Interviewer: The target is the bacterial ATP-dependent Clp protease adapter protein ClpS: MDPIRTRTAGFSAATIAPERTDAPEVEDRAGHDRGWNVVVWNDPVNLMSYVVLVFRRIFGYSEEKATRLMLEVHHEGRSIVSTAPREKAEIDCYTLHRYALWATIERA

The starting antibody Fv, numbered sequentially along each chain, is: VH: QVQLQQWGAGLLKPSETLSLTCAVYGGSLSGYWWSWIRQPPGKGLEWIGEINDSGETYYNPSLKSRVTMSVDTSKNQFSLKVSSVTAADTAVYFCARPEVFPGIFDVWGKGTTVTVSS VL: QSVLTQPPSASGTPGQRVSISCSGSSSNIEGGFVWWYQQLPGTAPKLLIFDDNKRPSGVPDRFSGSKSGTSASLAISGLRSEDEADYYCAAADTGGVPGVFGTGTKVTVL

Predicted starting complex, target first:
């Protein structure tokens, strides 16, 4: 398993990942708040065990759920790891960046 | 306001087991992760590991083979053991609470000096 | 074990600006956030800067942080005798552990 190389835009699926530093784009729609998905993108330099640890610590997930989400990131190129109101999703995305994971938010 | 008080034996011989305890006051052990961090004389800080109230642990890989942490929720305490100590384990040991994850610690104990004699 | 490298010492006279570097790698500083701690003699470290360049409440604005590539920097402007302390950077390291610390820099006020 290749632990770490560099942090660049990584691609492992059909979806092209946005740049790590992109500001989330927010559209304020009257009468609707369907929540926001927190999306983690594949970064091939991160250890699987590190990603699992971060998911467990940020979201309080079981090892089983955190592992399943990490494997989705690896196999599908991305995973929706949480859905929350906008403010919570922004905080979670920021926290993921703090621990060097590549994350964005998007409307659910 | 959460405060940490720590104690343990400060002078050890080589091959002995270091044992330290940290008590949490003004708050609960539950719902948080708790860390041990050490600082050799004149050197930088080294994160040792962390534990939660369920007893789950994560250890620094460089120390993992010798480190055991435990928690006693009835006493609101957590503990560190480091087996087979050598002079390289001489350090000030701190307990601390990460804000979310190791890297930011919002509460620190006052430190316990541990010396491993020759 | 990954380590963040800092100069062992830095010095200045009162009123001067002192800068402390923190050198890391793509697995830590470049990819994530950097924190800085101040450790006064005989005390536990205290958070000084978080998330590269933010100050906790009560930390004066003469302390500032910055980051470029795999390196970070702490600057102390308007140096005062009370700033004489050890300073540590810290970051997550995706190749090992969530938290690694720098080697530390002793700041002396002349």
């Amino acid at each position: 398993m290749d632990p770490i190389r560099t942090r660049t835009a990584g691609f492992s699926a059909a979806t092209i990942a946005p740049e790590r530093t992109d500001a989330p784009e927010v559209e304020d729609r009257a009468g609707h708040d369907r929540g926001w998905n927190v999306v983690v993108w594949n970064d091939p330099v991160n250890l699987m065990s590190y990603v699992v640890l971060v998911f467990r610590r940020i979201f309080g997930y079981s090892e089983e759920k955190a592992t399943r989400l990490m494997l989705e990131v690896h196999h599908e190129g991305r995973s929706i790891v949480s859905t929350a109101p906008r403010e919570k999703a922004e905080i979670d995305c920021y926290t993921l960046h703090r621990y060097a994971l590549w994350a964005t938010i998007e409307r659910a | 306001q959460v405060q940490l008080q720590q104690w343990g034996a400060g002078l050890l011989k080589p091959s002995e087991t270091l044992s330290l305890t940290c008590a949490v006051y003004g708050g609960s052990l539950s719902g948080y992760w708790w860390s041990w961090i050490r600082q050799p004389p004149g050197k930088g800080l080294e994160w040792i590991g962390e534990i939660n109230d369920s007893g789950e642990t994560y250890y620094n890989p460089s120390l993992k083979s010798r480190v055991t942490m435990s928690v006693d929720t009835s006493k609101n305490q957590f503990s560190l053991k480091v087996s087979s100590v050598t002079a390289a384990d001489t350090a000030v040991y701190f307990c601390a609470r990460p804000e979310v994850f190791p890297g930011i610690f919002d509460v620190w104990g006052k430190g316990t000096t541990v010396t491993v004699s020759s | 074990q990954s380590v963040l490298t800092q100069p062992p010492s830095a010095s200045g006279t009162p009123g001067q600006r002192v800068s402390i570097s923190c050198s890391g790698s793509s697995s830590n500083i470049e990819g994530g956030f950097v924190w800085w701690y101040q450790q006064l003699p005989g005390t536990a470290p205290k958070l000084l800067i978080f998330d590269d360049n933010k100050r906790p409440s009560g930390v004066p604005d003469r302390f500032s942080g910055s980051k470029s590539g795999t390196s970070a920097s702490l600057a102390i402007s308007g140096l005062r005798s009370e700033d004489e302390a050890d300073y540590y950077c810290a970051a997550a390291d995706t190749g090992g552990v969530p938290g690694v610390f720098g080697t530390g820099t002793k700041v002396t006020v002349l």

Designer: All structures and outcomes here are computed predictions, with no experimental measurement behind them.

Interviewer: What happens with light G31K/G32N/D51E?

Designer: Both glycines graze target H97 and A100, while light D51 hydrogen-bonds to target Y94 and forms a salt bridge with R98. The design ranks worse than the start, our reference until something outranks it. No reliable pose emerges. Glutamate keeps the charge but may overreach, or the glycine replacements may crowd the loop.

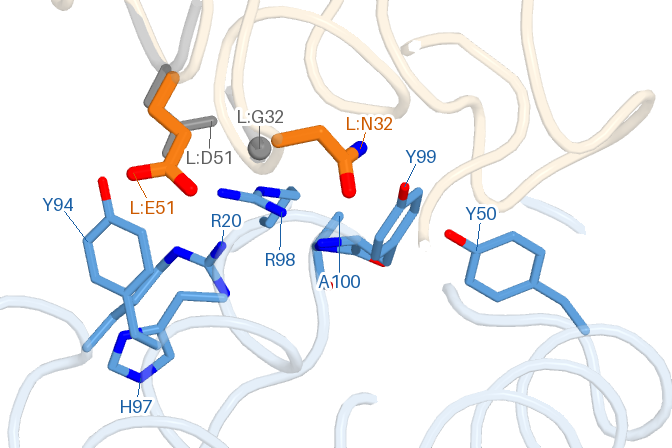
Light D51E and G32N on the earlier pose near target Y94, H97 and R98, with old side chains gray, new ones orange and target residues blue. Each close-up shows one of several predicted models, with close polar atoms joined by dashes; only those that persist from model to model count as bonds in the text.

Interviewer: And heavy P98N/P102A?

Designer: These CDR-H3 prolines brush target R57, with heavy P102 also near target Y99. Predicted affinity falls. The new contacts are uncertain, but removing prolines could loosen the loop.

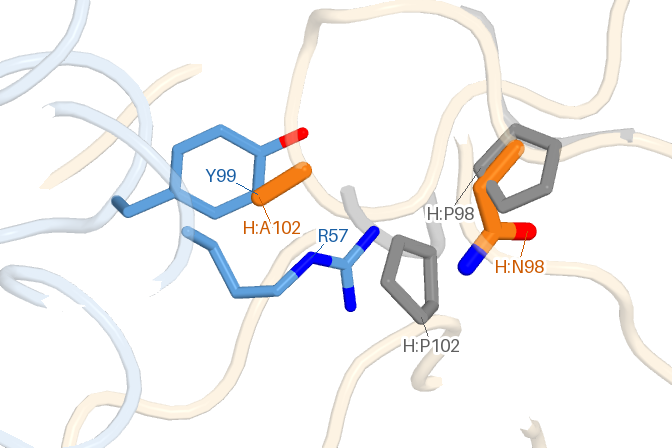
Heavy P98N and P102A on the earlier pose, beside target R57 and Y99.

Interviewer: What about heavy I104N with light S27D?

Designer: Heavy I104 just reaches target R98, and light S27 has no lasting contact. The calculation disfavors the pair. It cannot place the antibody confidently, so a loss of hydrophobic support in CDR-H3 is only a guess.

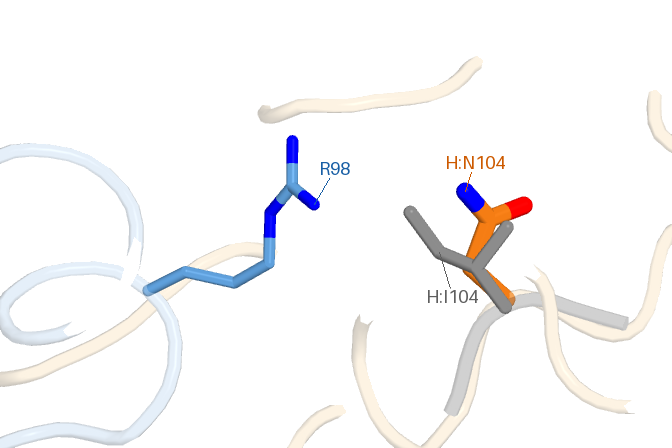
Heavy I104N on the earlier pose, near target R98.

Interviewer: How does heavy E99D with light G32H fare?

Designer: Heavy E99 forms a salt bridge with target R98, and light G32 skims target H97, R98 and A100. This design ranks worse, with no dependable pose. The shorter acid may miss the arginine, or histidine may not fit where glycine does.

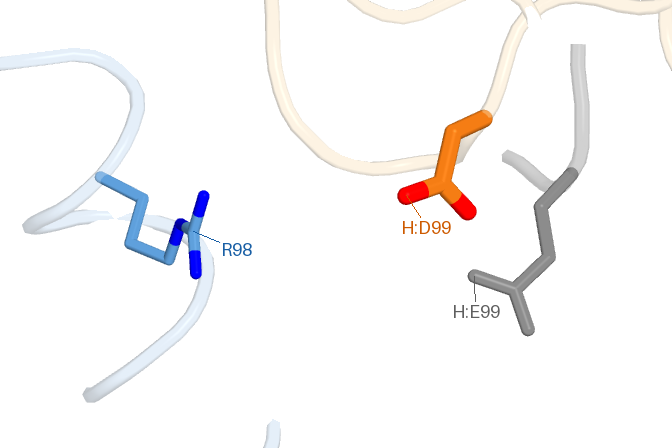
Heavy E99D beside target R98.

Interviewer: Suppose we combine heavy P98L with light S27I/D93S?

Designer: Heavy P98 lightly contacts target R57, light D93 grazes target Y50, and light S27 has no regular partner. Predicted affinity drops. The binding geometry is unresolved, so contacts cannot explain why.

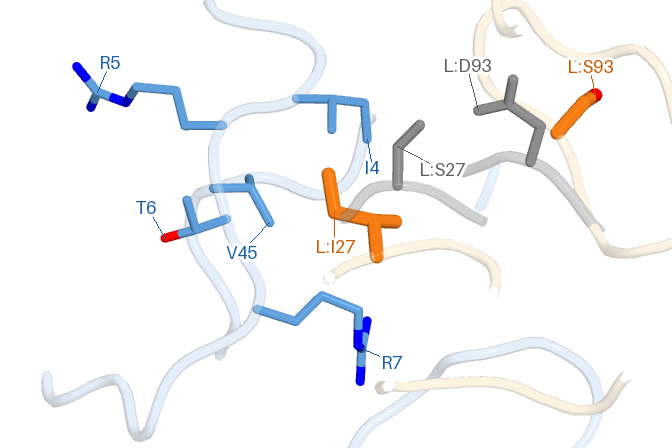
Light S27I and D93S on the earlier pose, with target I4, R5, T6, R7 and V45.

Interviewer: What of heavy F101W with light F33W/G95P?

Designer: Heavy F101 rests against target V54, R57 and Y99. Light F33 lies against target Y94 and R98, sharing a backbone hydrogen bond with the latter, and light G95 brushes target L47. The combination is disfavored by the calculation and has no trustworthy pose. The tryptophans may be too bulky, or proline may distort CDR-L3.

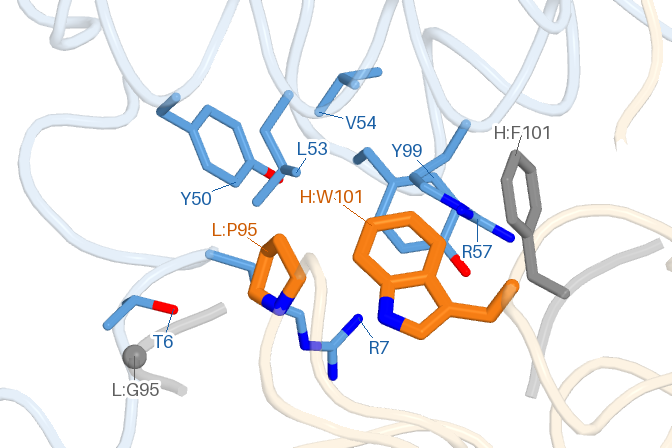
Heavy F101W and light G95P, with target residues including Y50, V54, R57 and Y99.

Interviewer: And light G31R/P98A?

Designer: Light G31 in CDR-L1 only skims target H97 and A100, while light P98 in CDR-L3 sits against target L53. The design ranks far better and becomes the reference. Light R31 forms a salt bridge with target D43 and lies along V45 and A100, whereas light A98 makes no steady contact. The pose shifts, adding backbone hydrogen bonds from heavy V100 to target Y99 and from light T94 to target L47. Arginine plausibly suits this patch, its charged tip meeting the acid and its stem covering nonpolar neighbors, though the mutations are not tested separately.

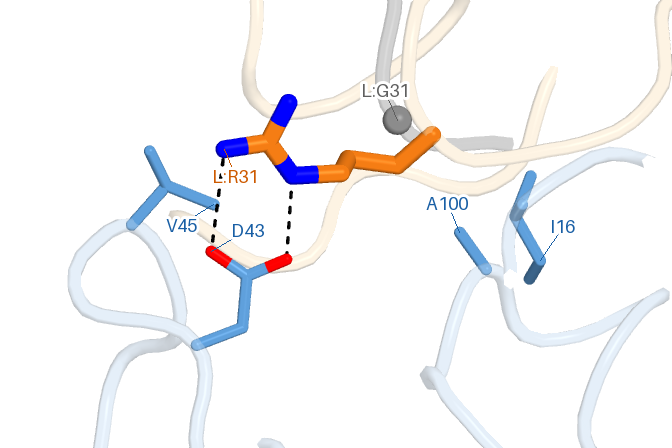
Light G31R near target D43, V45 and A100, with the old binder laid onto the new pose.

Interviewer: From there, what does heavy P98K with light D93Y do?

Designer: Heavy P98 is at the edge of target R57, and light D93 at the edge of target Y50. Predicted affinity falls sharply, and the pose becomes uncertain. Lysine could repel the arginine, and tyrosine could crowd CDR-L3.

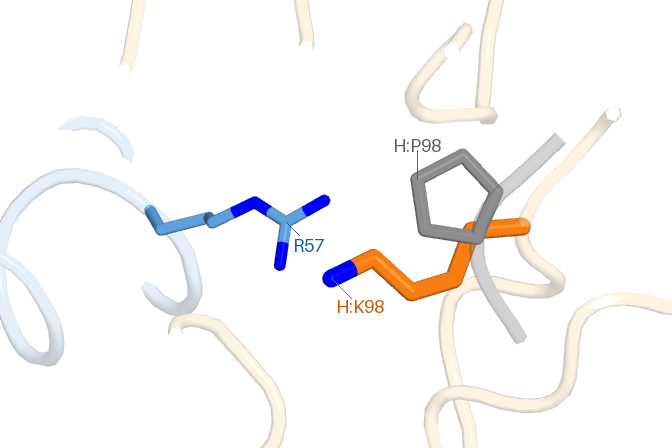
Heavy P98K on the earlier pose, next to target R57.

Interviewer: How about heavy Y58F/P102L?

Designer: Heavy Y58 in CDR-H2 leans on target L53, and heavy P102 grazes target R57. The calculation favors this design, making it the reference. Both replacements keep those contacts, while heavy V100 loses its backbone hydrogen bond to target R57 and heavy F101 leaves target Y50. Dropping a hydroxyl beside leucine may help, but the contacts do not explain the gain.

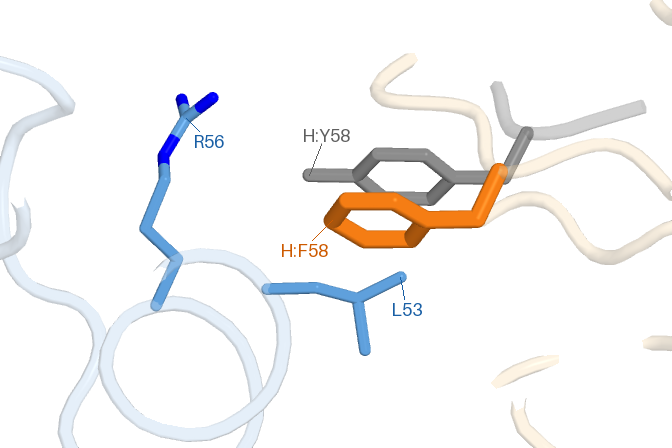
Heavy Y58F with target L53 and R56.

Interviewer: What comes of heavy E56D/F101H?

Designer: Heavy E56 makes a salt bridge with target R56, and heavy F101 now rests on target R98. The pair ranks worse. Heavy D56 has no stable contact, and heavy H101 only brushes target T95 and R98. Both smaller side chains seem to fall short of their arginines in this setting.

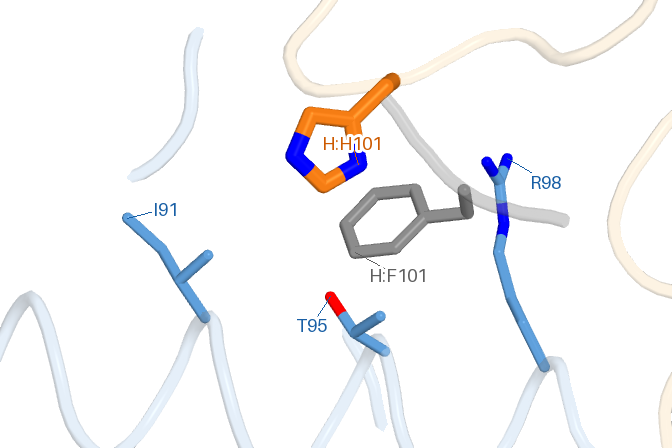
Heavy F101H near target I91, T95 and R98, with the old binder laid onto the new pose.

Interviewer: And light D51N/T94I?

Designer: Light D51 hydrogen-bonds to target Y94 and pairs with the charge of R98. Light T94 nestles among target N46, Y50 and A100, hydrogen-bonding to N46 and, backbone to backbone, to L47. The calculation strongly disfavors the design and gives no reliable placement. Asparagine removes a charge and isoleucine a hydroxyl, and either loss could matter.

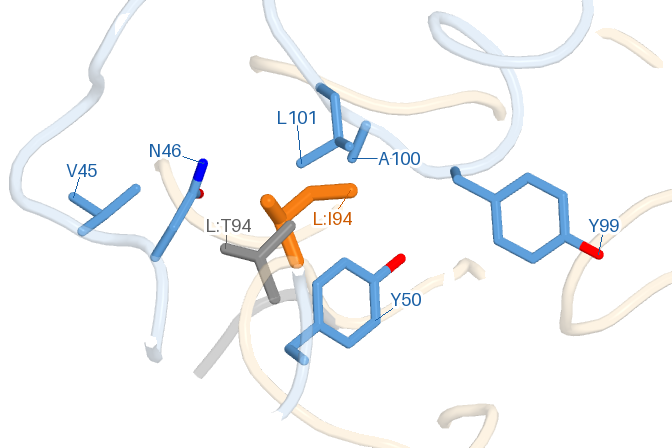
Light T94I on the earlier pose, among target residues including N46, Y50 and A100.

Interviewer: What if light T94I comes with heavy L102I instead?

Designer: Heavy L102 just reaches target R57, and light T94 holds the same network around target N46 and L47. This ranks far worse. In a shifted pose, heavy I102 meets target R57 and Y99, and light V97 meets target L53. However, light I94 keeps only target Y50, and light R31 loses its packing against target D43. Both designs with light T94I fare poorly, suggesting that the hydroxyl matters, although neither isolates it.

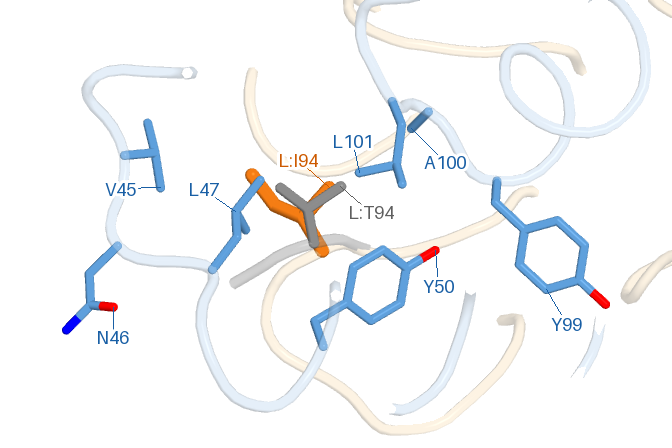
Light T94I with target residues including N46, L47, Y50 and A100.

Interviewer: Where does heavy F58M with light G95I land?

Designer: Heavy F58 lies against target L53, and light G95 skims target V45 and L47. Predicted affinity falls steeply. Heavy M58 still meets target L53 and light I95 presses against target V45 and L47, while light F33 loses target H97. The contacts hardly account for so large a drop. Perhaps the flat aromatic ring or glycine's backbone freedom is missed.

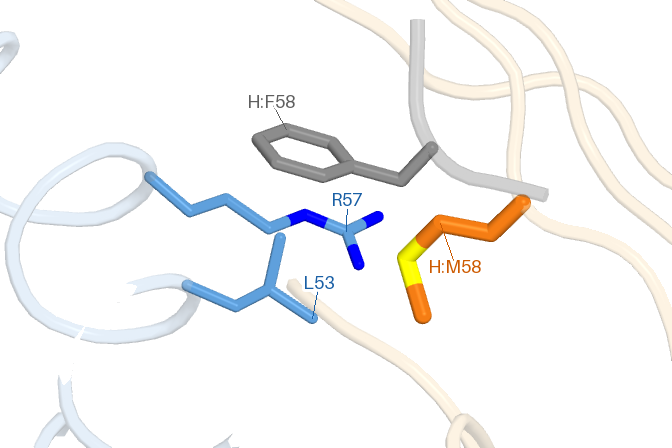
Heavy F58M beside target L53 and R57.

Interviewer: What about heavy E56D/F101H together with light A98P?

Designer: Heavy E56 pairs with target R56, heavy F101 leans on target R98, and light A98 has no steady partner. Predicted affinity rises, and this becomes the reference. The restored light P98 sits against target L53 and R57. Heavy D56 forms the salt bridge with target R56, despite the like charge of target E63 nearby, and heavy H101 makes a backbone hydrogen bond to target R98. Heavy W33, W47 and F58 gain packing against target R56, L53 and V52, respectively, though light R31 and F33 lose some.

Since the heavy pair alone ranks worse, light A98P makes the difference here. Proline may seat the antibody against the target helix so that the shorter acid can reach.

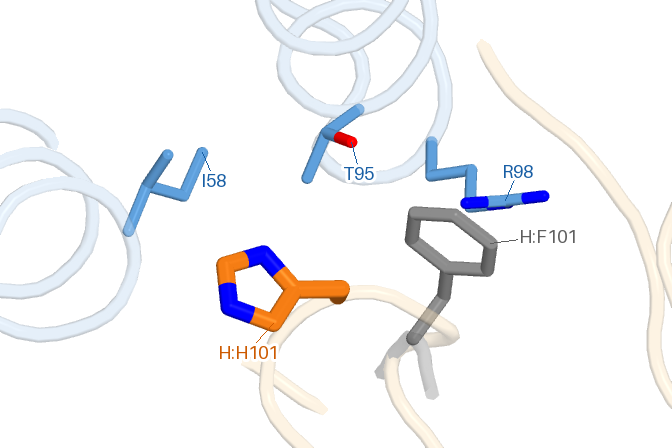
Heavy F101H with target I58, T95 and R98.

Interviewer: How does heavy G103M with light D51W do?

Designer: Heavy G103 grazes target Y99, and light D51 holds its salt bridge with target R98. The design is heavily disfavored by the calculation. Both new side chains lie against target R98, and heavy M103 also against target Y99. The added bulk probably cannot replace the lost charge pairing, and may strain CDR-H3.

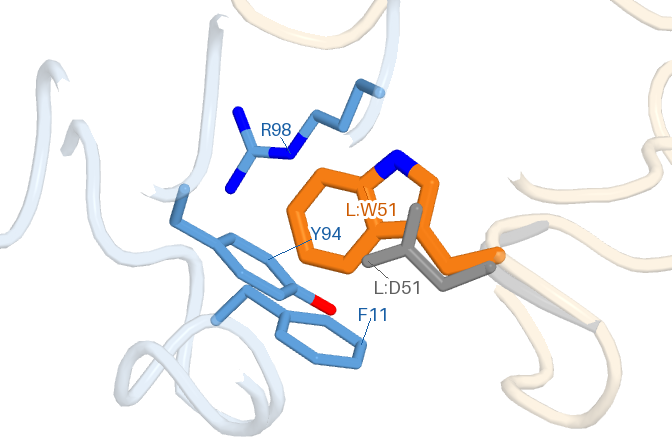
Light D51W near target F11, Y94 and R98, with the old binder laid onto the new pose.

Interviewer: And heavy D56Q with light S27T/V97I?

Designer: Heavy D56 pairs with target R56, while light S27 and V97 brush target A100 and Y50, respectively. It ranks far worse. Heavy Q56 only skims target R56, G60 and Y61, and the light replacements stay peripheral. The pose shifts, trading the recently gained packing of heavy W33, W47 and F58 for other contacts. Losing the salt bridge likely outweighs any relief of repulsion from target E63, but that mutation is not isolated.

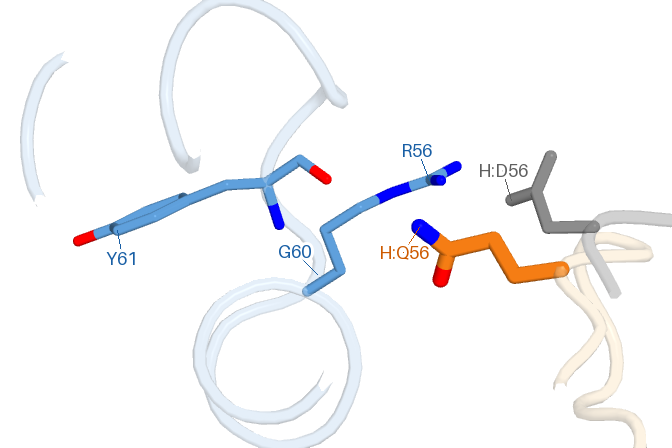
Heavy D56Q near target R56, G60 and Y61, with the old binder laid onto the new pose.

Interviewer: Which design ranks best overall?

Designer: The one carrying heavy E56D/Y58F/F101H/P102L and light G31R, with proline back at light 98. It ranks far better than the start, and its predicted interface is confident: VH: QVQLQQWGAGLLKPSETLSLTCAVYGGSLSGYWWSWIRQPPGKGLEWIGEINDSGDTFYNPSLKSRVTMSVDTSKNQFSLKVSSVTAADTAVYFCARPEVHLGIFDVWGKGTTVTVSS VL: QSVLTQPPSASGTPGQRVSISCSGSSSNIERGFVWWYQQLPGTAPKLLIFDDNKRPSGVPDRFSGSKSGTSASLAISGLRSEDEADYYCAAADTGGVPGVFGTGTKVTVL

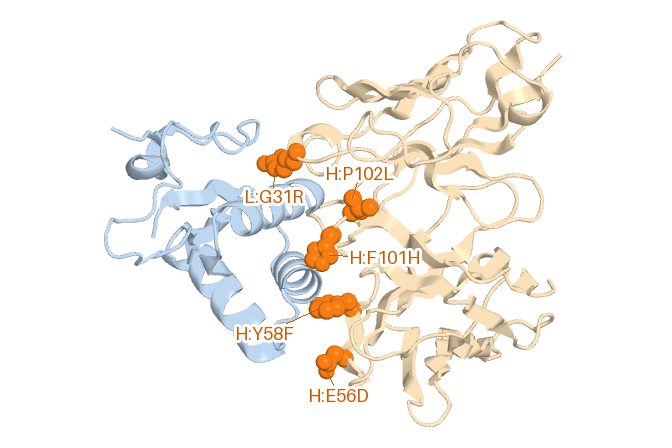
The whole final complex, with the target pale blue, the binder pale orange and side chains that differ from the start as orange spheres.

Interviewer: So what does this target want from a binder?

Designer: The predictions favor matched charges: acids at heavy 50, heavy 56 and light 51 facing the target's helical R57, R56 and R98, and arginine at light 31 facing target loop residue D43. They favor rings around target V52, L53 and the neighboring arginine stems, supplied by heavy W33, W47 and F58 and light P98. Aromatic light F33 and W35 cover target R98, and the small, polar light T94 fits the target loop at N46 and L47.

The predictions argue against neutralizing heavy 56 or light 51, putting isoleucine at light 94, replacing heavy P98, or enlarging the glycines at light 32, light 95 and heavy 103, though each warning comes from combined mutations. Context matters too: the smaller heavy D56 and H101 are favored only alongside light P98.